# Nanobody recognition of a fungal carrier domain

A methionine on a helix of the target offered its long, flexible side chain to the nanobody, amid a hydrophobic surface bordered by charged residues. The target was the carrier domain of nonribosomal peptide synthetase 4 from Gibberella zeae. All structures and binding effects described here were estimated by computation and would have to be confirmed by experiment.

Target sequence: RDKDQVYNKLSALWKQHLDVATTDLTYDGSFFEYGGDSIIAMAMVGDARDRDLPLTVADIFKNPSFGTLLNCLRDKS

Starting nanobody: QVQLVESGGGMVQPGGSLRLSCAASGFTDDDNEDSWVRRAPGKGPEWVSYIDSNGDFIIYADSVKGRFTISRDNAKNTLYLQMNSLKPEDTALYYCARLDLGGHESPIYWGQGTQVTVSS

The predicted pose of the binder on its target:
Amino acid sequence: RDKDQVYNKLSALWKQHLDVATTDLTYDGSFFEYGGDSIIAMAMVGDARDRDLPLTVADIFKNPSFGTLLNCLRDKS
Amino acid sequence: QVQLVESGGGMVQPGGSLRLSCAASGFTDDDNEDSWVRRAPGKGPEWVSYIDSNGDFIIYADSVKGRFTISRDNAKNTLYLQMNSLKPEDTALYYCARLDLGGHESPIYWGQGTQVTVSS
């Protein structure tokens, strides 16, 4: 069982939709500070369904840092 | 075929109120999540408010909290934005956007926008 699967899926979504160029994501990296908003969140949630990641817009807004969102998603599994 | 049409925009003085509507047609009324987005002159799009498919989670941008209220009426397939205590800074073209979660793809659909102008 690969705990990094959630990390890989979430980091790919963040890099695809946010202004996170080539730098590594940090635990403290903020969805909103990387240019996120509700439209980007909706697009990200749509794409997450294709990856079987149970991400919701509520999850993003309640857990705006990458690390807390990652932990939130790991707890759902 | 799916369509979103905004209405209810207009010119109003500061402190006034307007109610925007977004009429949705052609959707199967599956799981849809909606937002209001605005574009002020010379600026990029700014998110305003979001409502999930069942109305359980609603969020607002800080700039509009306490003044704007998003709602939906499933019987009329219509999204609303009640705007109170309007300010000149609220002047913008207002769009509704819908995330369609009902299919294999989850596209976002956009309306054409309705103009709101707040000036004395």

Numbering is sequential along each chain, with no antibody scheme applied. Initially, binder Y50, L99 and I108 surrounded that methionine, M42. Framework residues V37 and W110 met target I39, while binder W47, F57 and I59 gathered around target F61. CDR3 extended to target G46 and R49. Each design was built on, and compared with, the best one so far, called the baseline.

## 1. Y50F and H104R

Y50F in CDR2 and H104R in CDR3 improved predicted binding and were carried forward. Y50 had contacted target M42 and V57, whereas F50 lay against V57, A58 and F61, a nonpolar patch that may suit a ring without a hydroxyl. R104 only grazed target R49 and D50. Binder E33 also gained contact with target T56 and V57, including a hydrogen bond to the V57 backbone. Neither substitution could be credited alone.

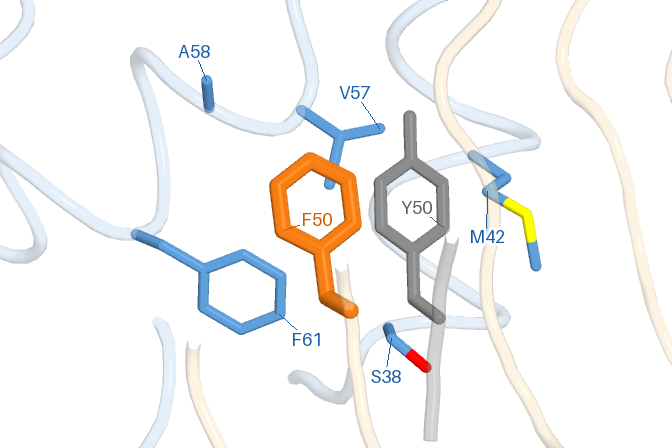
Y50F beside target M42, V57, A58 and F61, with the old side chain gray, the new one orange and target residues blue. Each close-up shows one of several predicted models, with close polar atoms joined by dashes; only those that persist from model to model count as bonds in the text.

## 2. L101E and R104Y

Predicted affinity decreased with the CDR3 substitutions L101E and R104Y, and both were dropped. E101 kept the backbone hydrogen bond to target R49 but lost leucine's packing against R49 and T56. Y104 merely brushed target D50, and binder E33 lost its hydrogen bonds to the target backbone. An acid near R49 formed no salt bridge to replace the lost packing.

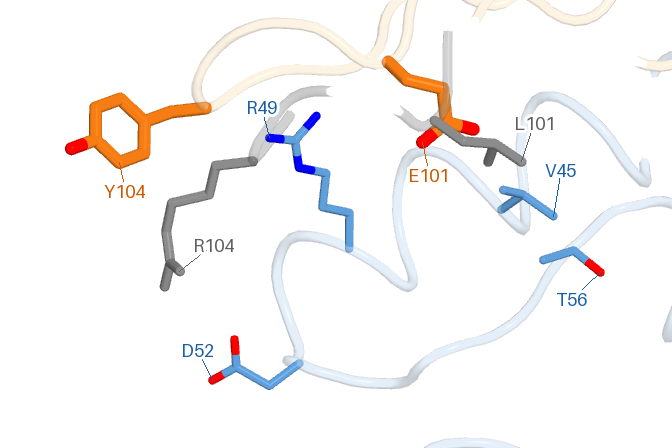
L101E and R104Y with target V45, R49, D52 and T56.

## 3. L99V, R104Y and I108Y

L99V, R104Y and I108Y left predicted binding essentially unchanged, so the baseline stayed. The shorter V99 retained target M42 but lost V45, while Y108 retained A43 but lost M42. Y104 remained peripheral. Target R49 exchanged its hydrogen bonds with binder L101 and S106 for one with the D100 backbone, and binder P107 met target G46. This CDR3 adjustment may have offset the losses.

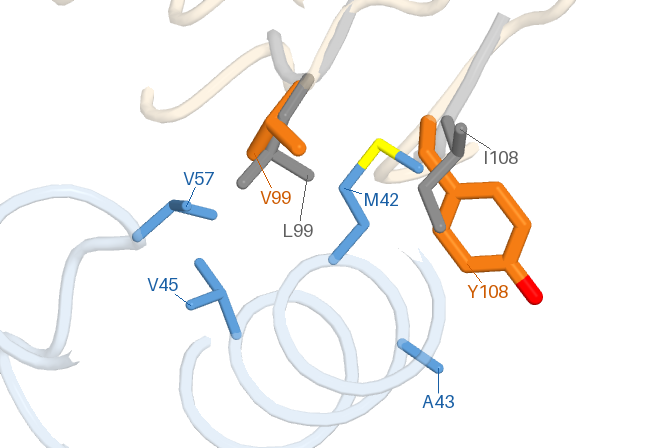
L99V and I108Y with target M42, A43, V45 and V57.

## 4. L101H and I108D

The pair L101H and I108D sharply reduced predicted binding and was discarded. L101 had rested against target R49 and T56, and I108 against M42 and A43. The variant could not be placed reliably, so its contacts were unknown. Burying aspartate against nonpolar side chains was a plausible cost, although the histidine may have contributed.

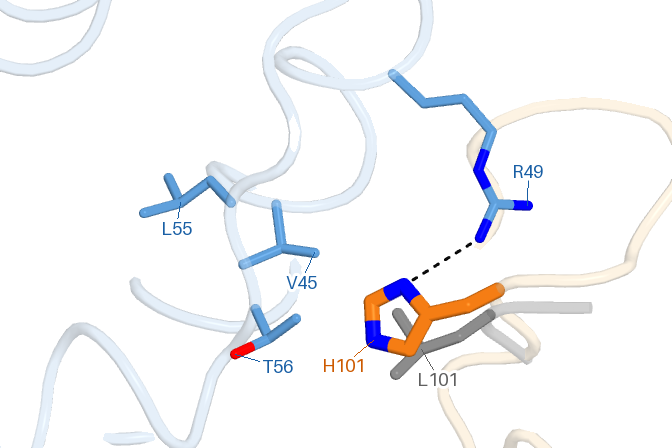
L101H with target V45, R49, L55 and T56.

## 5. E33S and F57E

With E33S in CDR1 and F57E in CDR2, predicted affinity was far lower, and neither was kept. E33 had hydrogen-bonded to the backbone of target V57 and A58, while F57 had covered A58, F61 and K62. No dependable complex emerged. Serine was probably too short for those bonds, and glutamate a poor replacement for an aromatic face, even near a lysine.

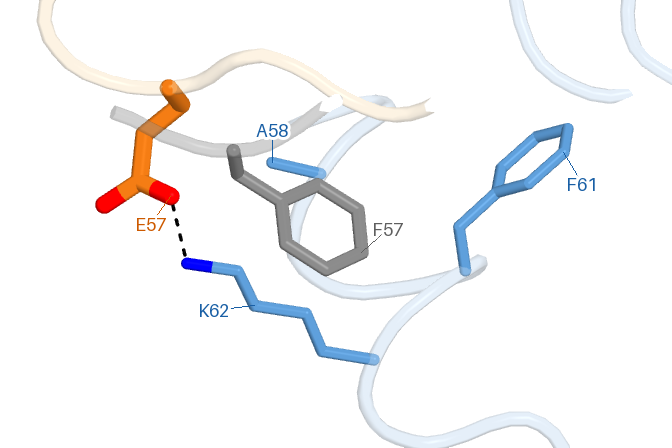
F57E with target A58, F61 and K62.

## 6. E33H, E105L and I108R

A design carrying E33H, E105L and I108R was predicted to bind much more weakly and was set aside. Its position on the target was uncertain. E105 had only skimmed target D50, so the likelier costs were disturbing E33's hydrogen bonds and bringing a charge to position 108, beside target M42 and A43.

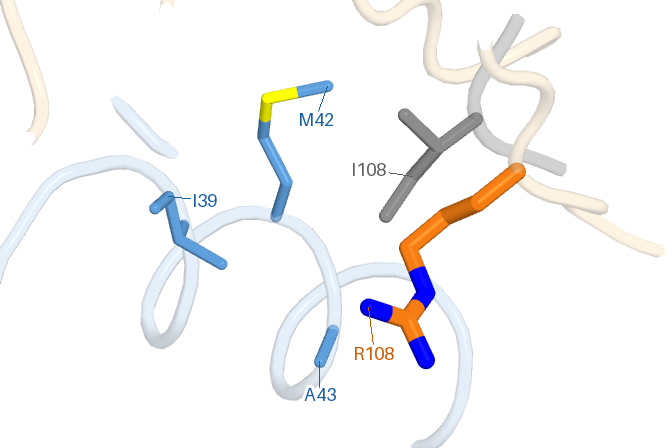
I108R with target I39, M42 and A43.

## 7. D52I, R104V and S106D

Predicted binding fell steeply with binder substitutions D52I, R104V and S106D, leaving the baseline in place. Binder D52 and R104 had made only marginal contacts, whereas S106 had hydrogen-bonded to target R49. Aspartate might seem a good partner for that arginine, but target D50 lay nearby and could have repelled it. Without a reliable structure, this remained conjecture.

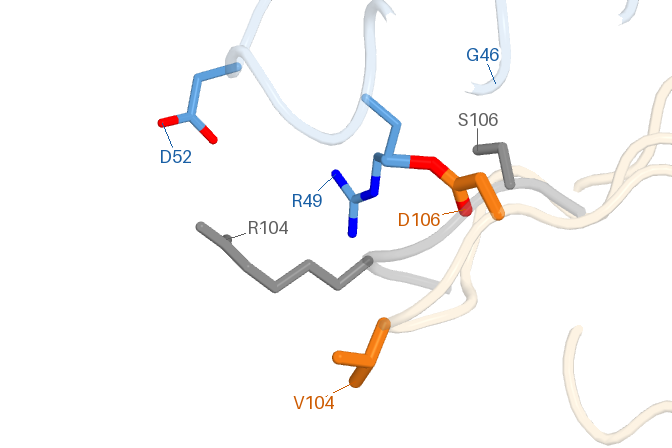
S106D and R104V with target G46, R49 and D52.

## 8. E33D, R98G and E105R

Predicted affinity increased with E33D, R98G and E105R, which entered the baseline. The shorter D33 gave up the hydrogen bonds to target V57 and A58. G98 lightly touched target M42, where R98 had made no steady contact, and binder F50 shifted from target A58 and F61 to M42. Binder P45 lost target I39. These contacts did not readily explain the gain, although replacing an acid with arginine near target D50 may have helped despite only glancing contact.

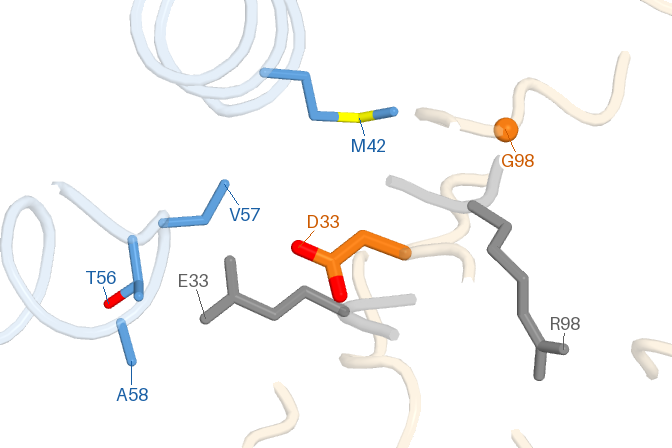
E33D and R98G with target M42, T56, V57 and A58.

## 9. G102A and S106V

G102A and S106V were predicted to diminish binding and were not retained. Position 102 stayed at the fringe of target R49. S106 had fitted against target G46 and hydrogen-bonded to R49, but valine, branched and lacking a hydroxyl, made no lasting contact. New contacts from binder R104 and R105 to target R49 and D50 apparently did not compensate.

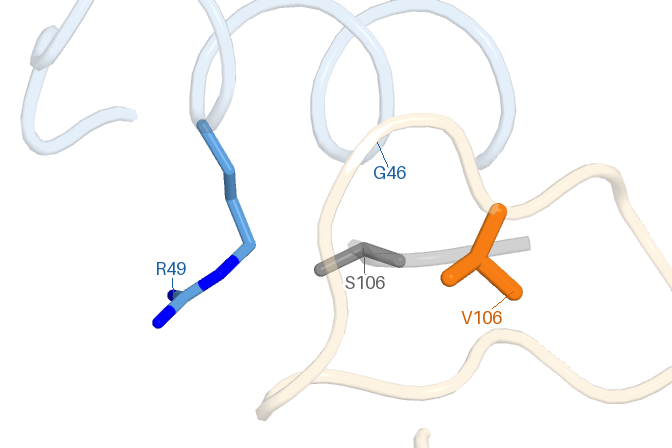
S106V with target G46 and R49.

## 10. D33L, R104K and S106D

Combining D33L, R104K and S106D greatly reduced predicted binding, and the baseline stood. The complex could not be modelled with confidence. Of the replaced residues, only S106 had engaged the target closely, at G46 and R49. The result added to the suspicion against aspartate there, though again other substitutions accompanied it.

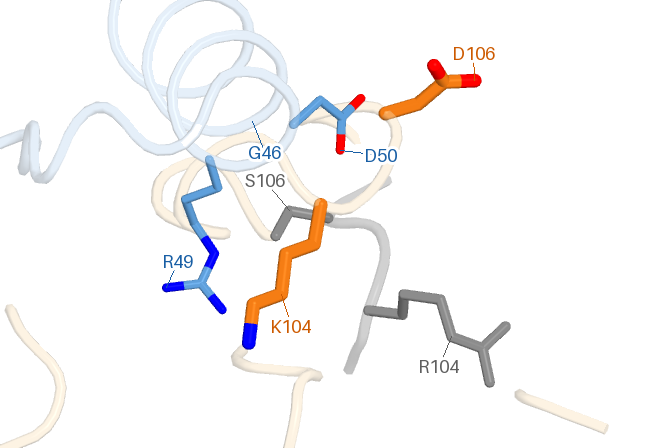
S106D and R104K, overlaid on the earlier design's pose, with target G46, R49 and D50.

## 11. D34S and S106N

D34S in CDR1 and S106N were predicted to boost binding, and both were adopted. D34 had lacked a steady contact, whereas S34 lightly met target M42. N106 lay against target G46 and R49 without serine's hydrogen bond, and binder L101 lost its backbone bond to R49. Removing a charge near the methionine may have mattered more than these bonds.

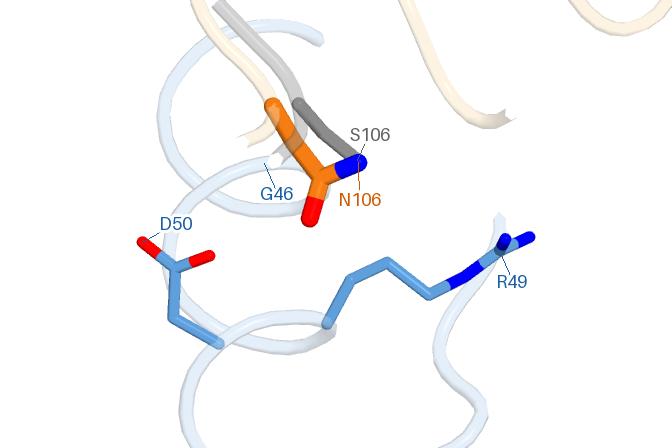
S106N with target G46, R49 and D50.

## 12. S35D, F57I and G98L

Predicted affinity was much lower after S35D, F57I and G98L, so none was kept. S35 had only brushed the target, while D35 hydrogen-bonded to S38 and pressed against I39 and M42. L98, like glycine, hardly reached M42. I57 held target A58 but lost F61 and K62. Lost aromatic packing and a charge against nonpolar residues could each have outweighed the new bond.

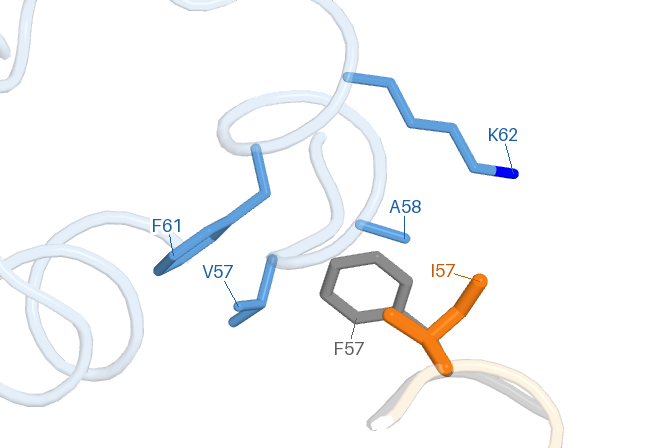
F57I with target V57, A58, F61 and K62.

## 13. S35D, L99V and R104Y

The set S35D, L99V and R104Y strongly diminished predicted binding and was rejected. No trustworthy placement was found. L99 had contacted target M42 and V45, while S35 and R104 had made only faint contacts. Because L99V and R104Y had been tolerated in design 3, suspicion fell on aspartate near M42, although that earlier background differed.

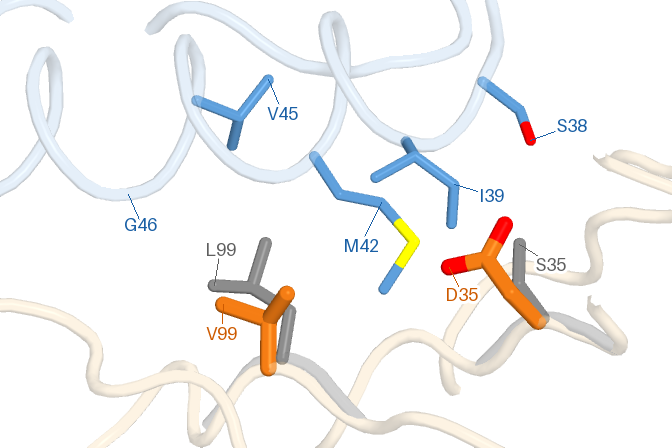
L99V and S35D, overlaid on the earlier design's pose, with target S38, I39, M42 and V45.

## 14. S35N and N106H

With S35N and N106H, the nanobody was predicted to bind more weakly, and the baseline was retained. N35 gained a hydrogen bond to target S38 and packing against I39 and M42. H106 kept target G46 and R49 and added D50. The added contacts left the decline unexplained, though larger polar groups may have been costly to fit or to strip of water.

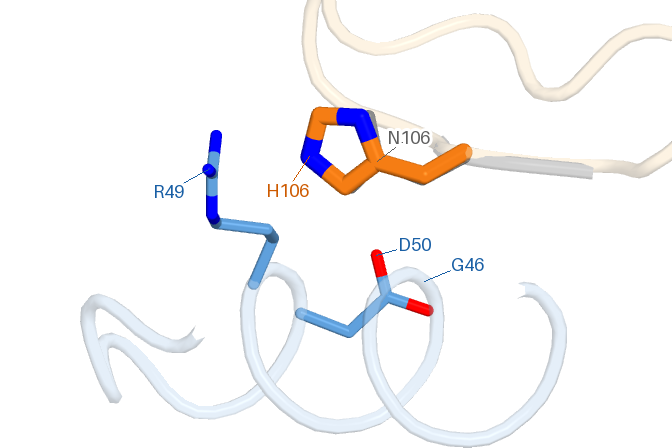
N106H with target G46, R49 and D50.

## 15. S34V and F57M

S34V together with F57M lowered predicted affinity and went no further. Position 34 still only skimmed target M42. M57 preserved contact with target A58 and K62 but lost F61, suggesting that a flexible hydrophobic chain could not fully replace the contact between aromatic rings.

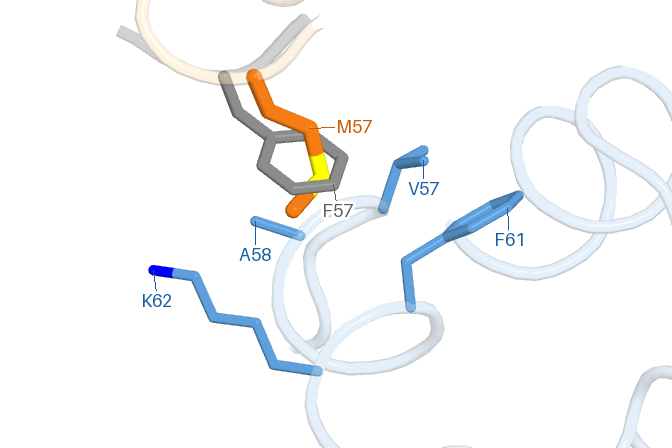
F57M with target V57, A58, F61 and K62.

## 16. S34I, G98S and L101I

A large reduction in predicted binding followed S34I, G98S and L101I, and all were discarded. I34 lost serine's slight contact with target M42, S98 remained marginal there, and I101 traded packing against target R49 for a backbone hydrogen bond. Such modest changes scarcely accounted for the drop. The β-branched isoleucines or the loss of glycine may have strained the loops.

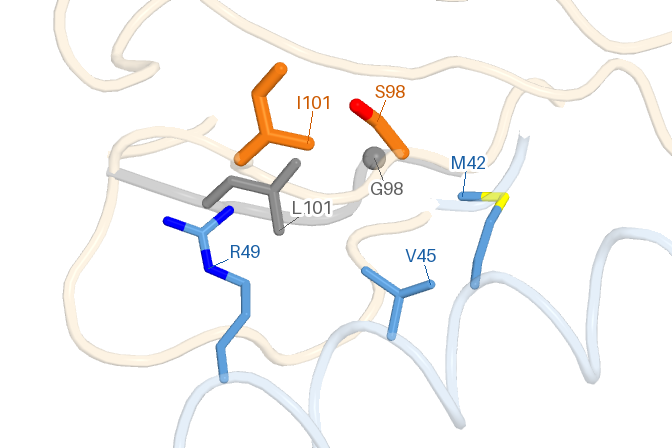
L101I and G98S with target M42, V45 and R49.

## 17. F57I and I108V

Predicted affinity decreased greatly with F57I and I108V, and the baseline stayed. F57 had spanned target A58, F61 and K62, and I108 had covered M42 and A43. The variant's binding geometry was unresolved. Both replacements were hydrophobic but smaller, suggesting that size and shape mattered at one or both positions.

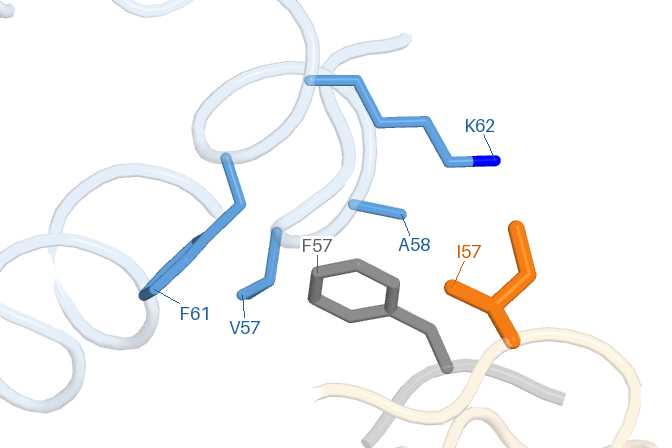
F57I with target V57, A58, F61 and K62.

## 18. G103R and N106S

The design with G103R and the reversion N106S was predicted to bind more tightly and became the baseline. G103 had made no steady contact, but R103 hydrogen-bonded through its backbone to target R49. S106 replaced asparagine's packing with a backbone-to-backbone bond to target G46. Binder L99 also reached G46, and binder R104 gained bonds to the backbone of target R49 and D50. The pair appeared to reseat CDR3 along the helix, with no direct role evident for the new arginine's charge.

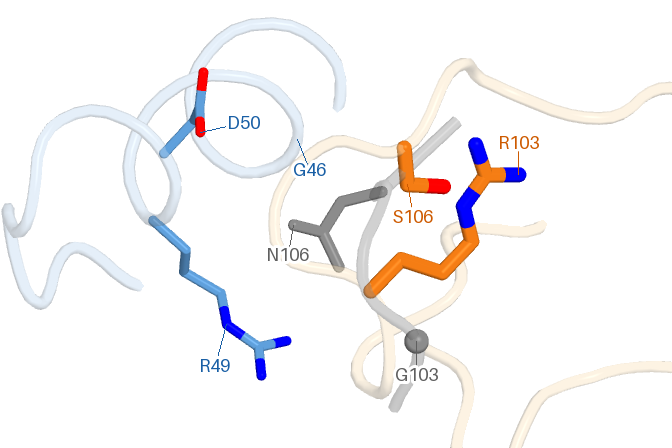
N106S and G103R with target G46, R49 and D50.

## 19. R104H and R105L

R104H and R105L reduced predicted binding and were not adopted. R104 had formed salt bridges with target D50 and D52 as well as bonds to the target backbone, and R105 had paired with D50. H104 and L105 offered only packing, against target D50 and D47 respectively, and binder S35 lost target M42. The acidic edge probably favored positive partners.

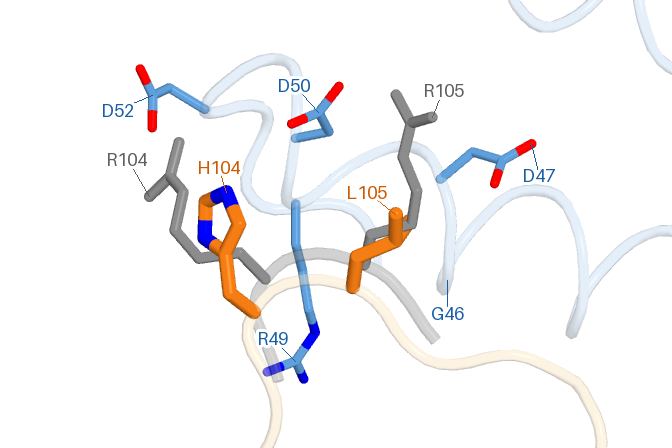
R104H and R105L with target D47, R49, D50 and D52.

## The resulting nanobody

Design 18 was the best overall, with predicted binding far stronger than at the start, although its modelled interface carried only moderate confidence. It contained E33D, D34S, Y50F, R98G, G103R, H104R and E105R.

Final sequence: QVQLVESGGGMVQPGGSLRLSCAASGFTDDDNDSSWVRRAPGKGPEWVSFIDSNGDFIIYADSVKGRFTISRDNAKNTLYLQMNSLKPEDTALYYCAGLDLGRRRSPIYWGQGTQVTVSS

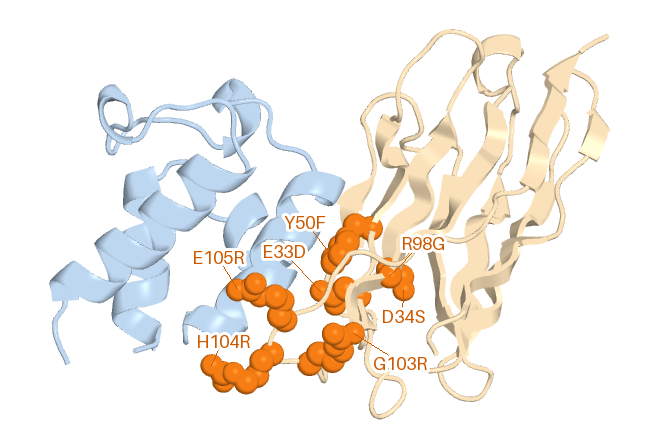
The whole final complex, with the target pale blue, the binder pale orange and side chains that differ from the start as orange spheres.

## What this target wants from a binder

The predictions favored a hydrophobic center. Binder F50, L99 and I108 enclosed target M42, with a small, neutral S35 alongside, while framework V37, W47 and W110 covered target I39. Phenylalanine at binder position 57, supported by I59, suited the patch around target F61, and every design that replaced it had lower predicted affinity.

At the charged edge, the predictions favored arginines at binder positions 104 and 105 facing the target's acidic D50 and D52, and a CDR3 backbone able to hydrogen-bond to target G46, R49 and D50. Compact, neutral polar residues fitted best at binder position 106.

The designs argued against charge at binder position 108, aspartate at 35 or 106, β-branched residues at 34, and replacement of L101. Since substitutions always came in groups, these preferences remained inferences, and an added contact or hydrogen bond was no guarantee of higher predicted affinity.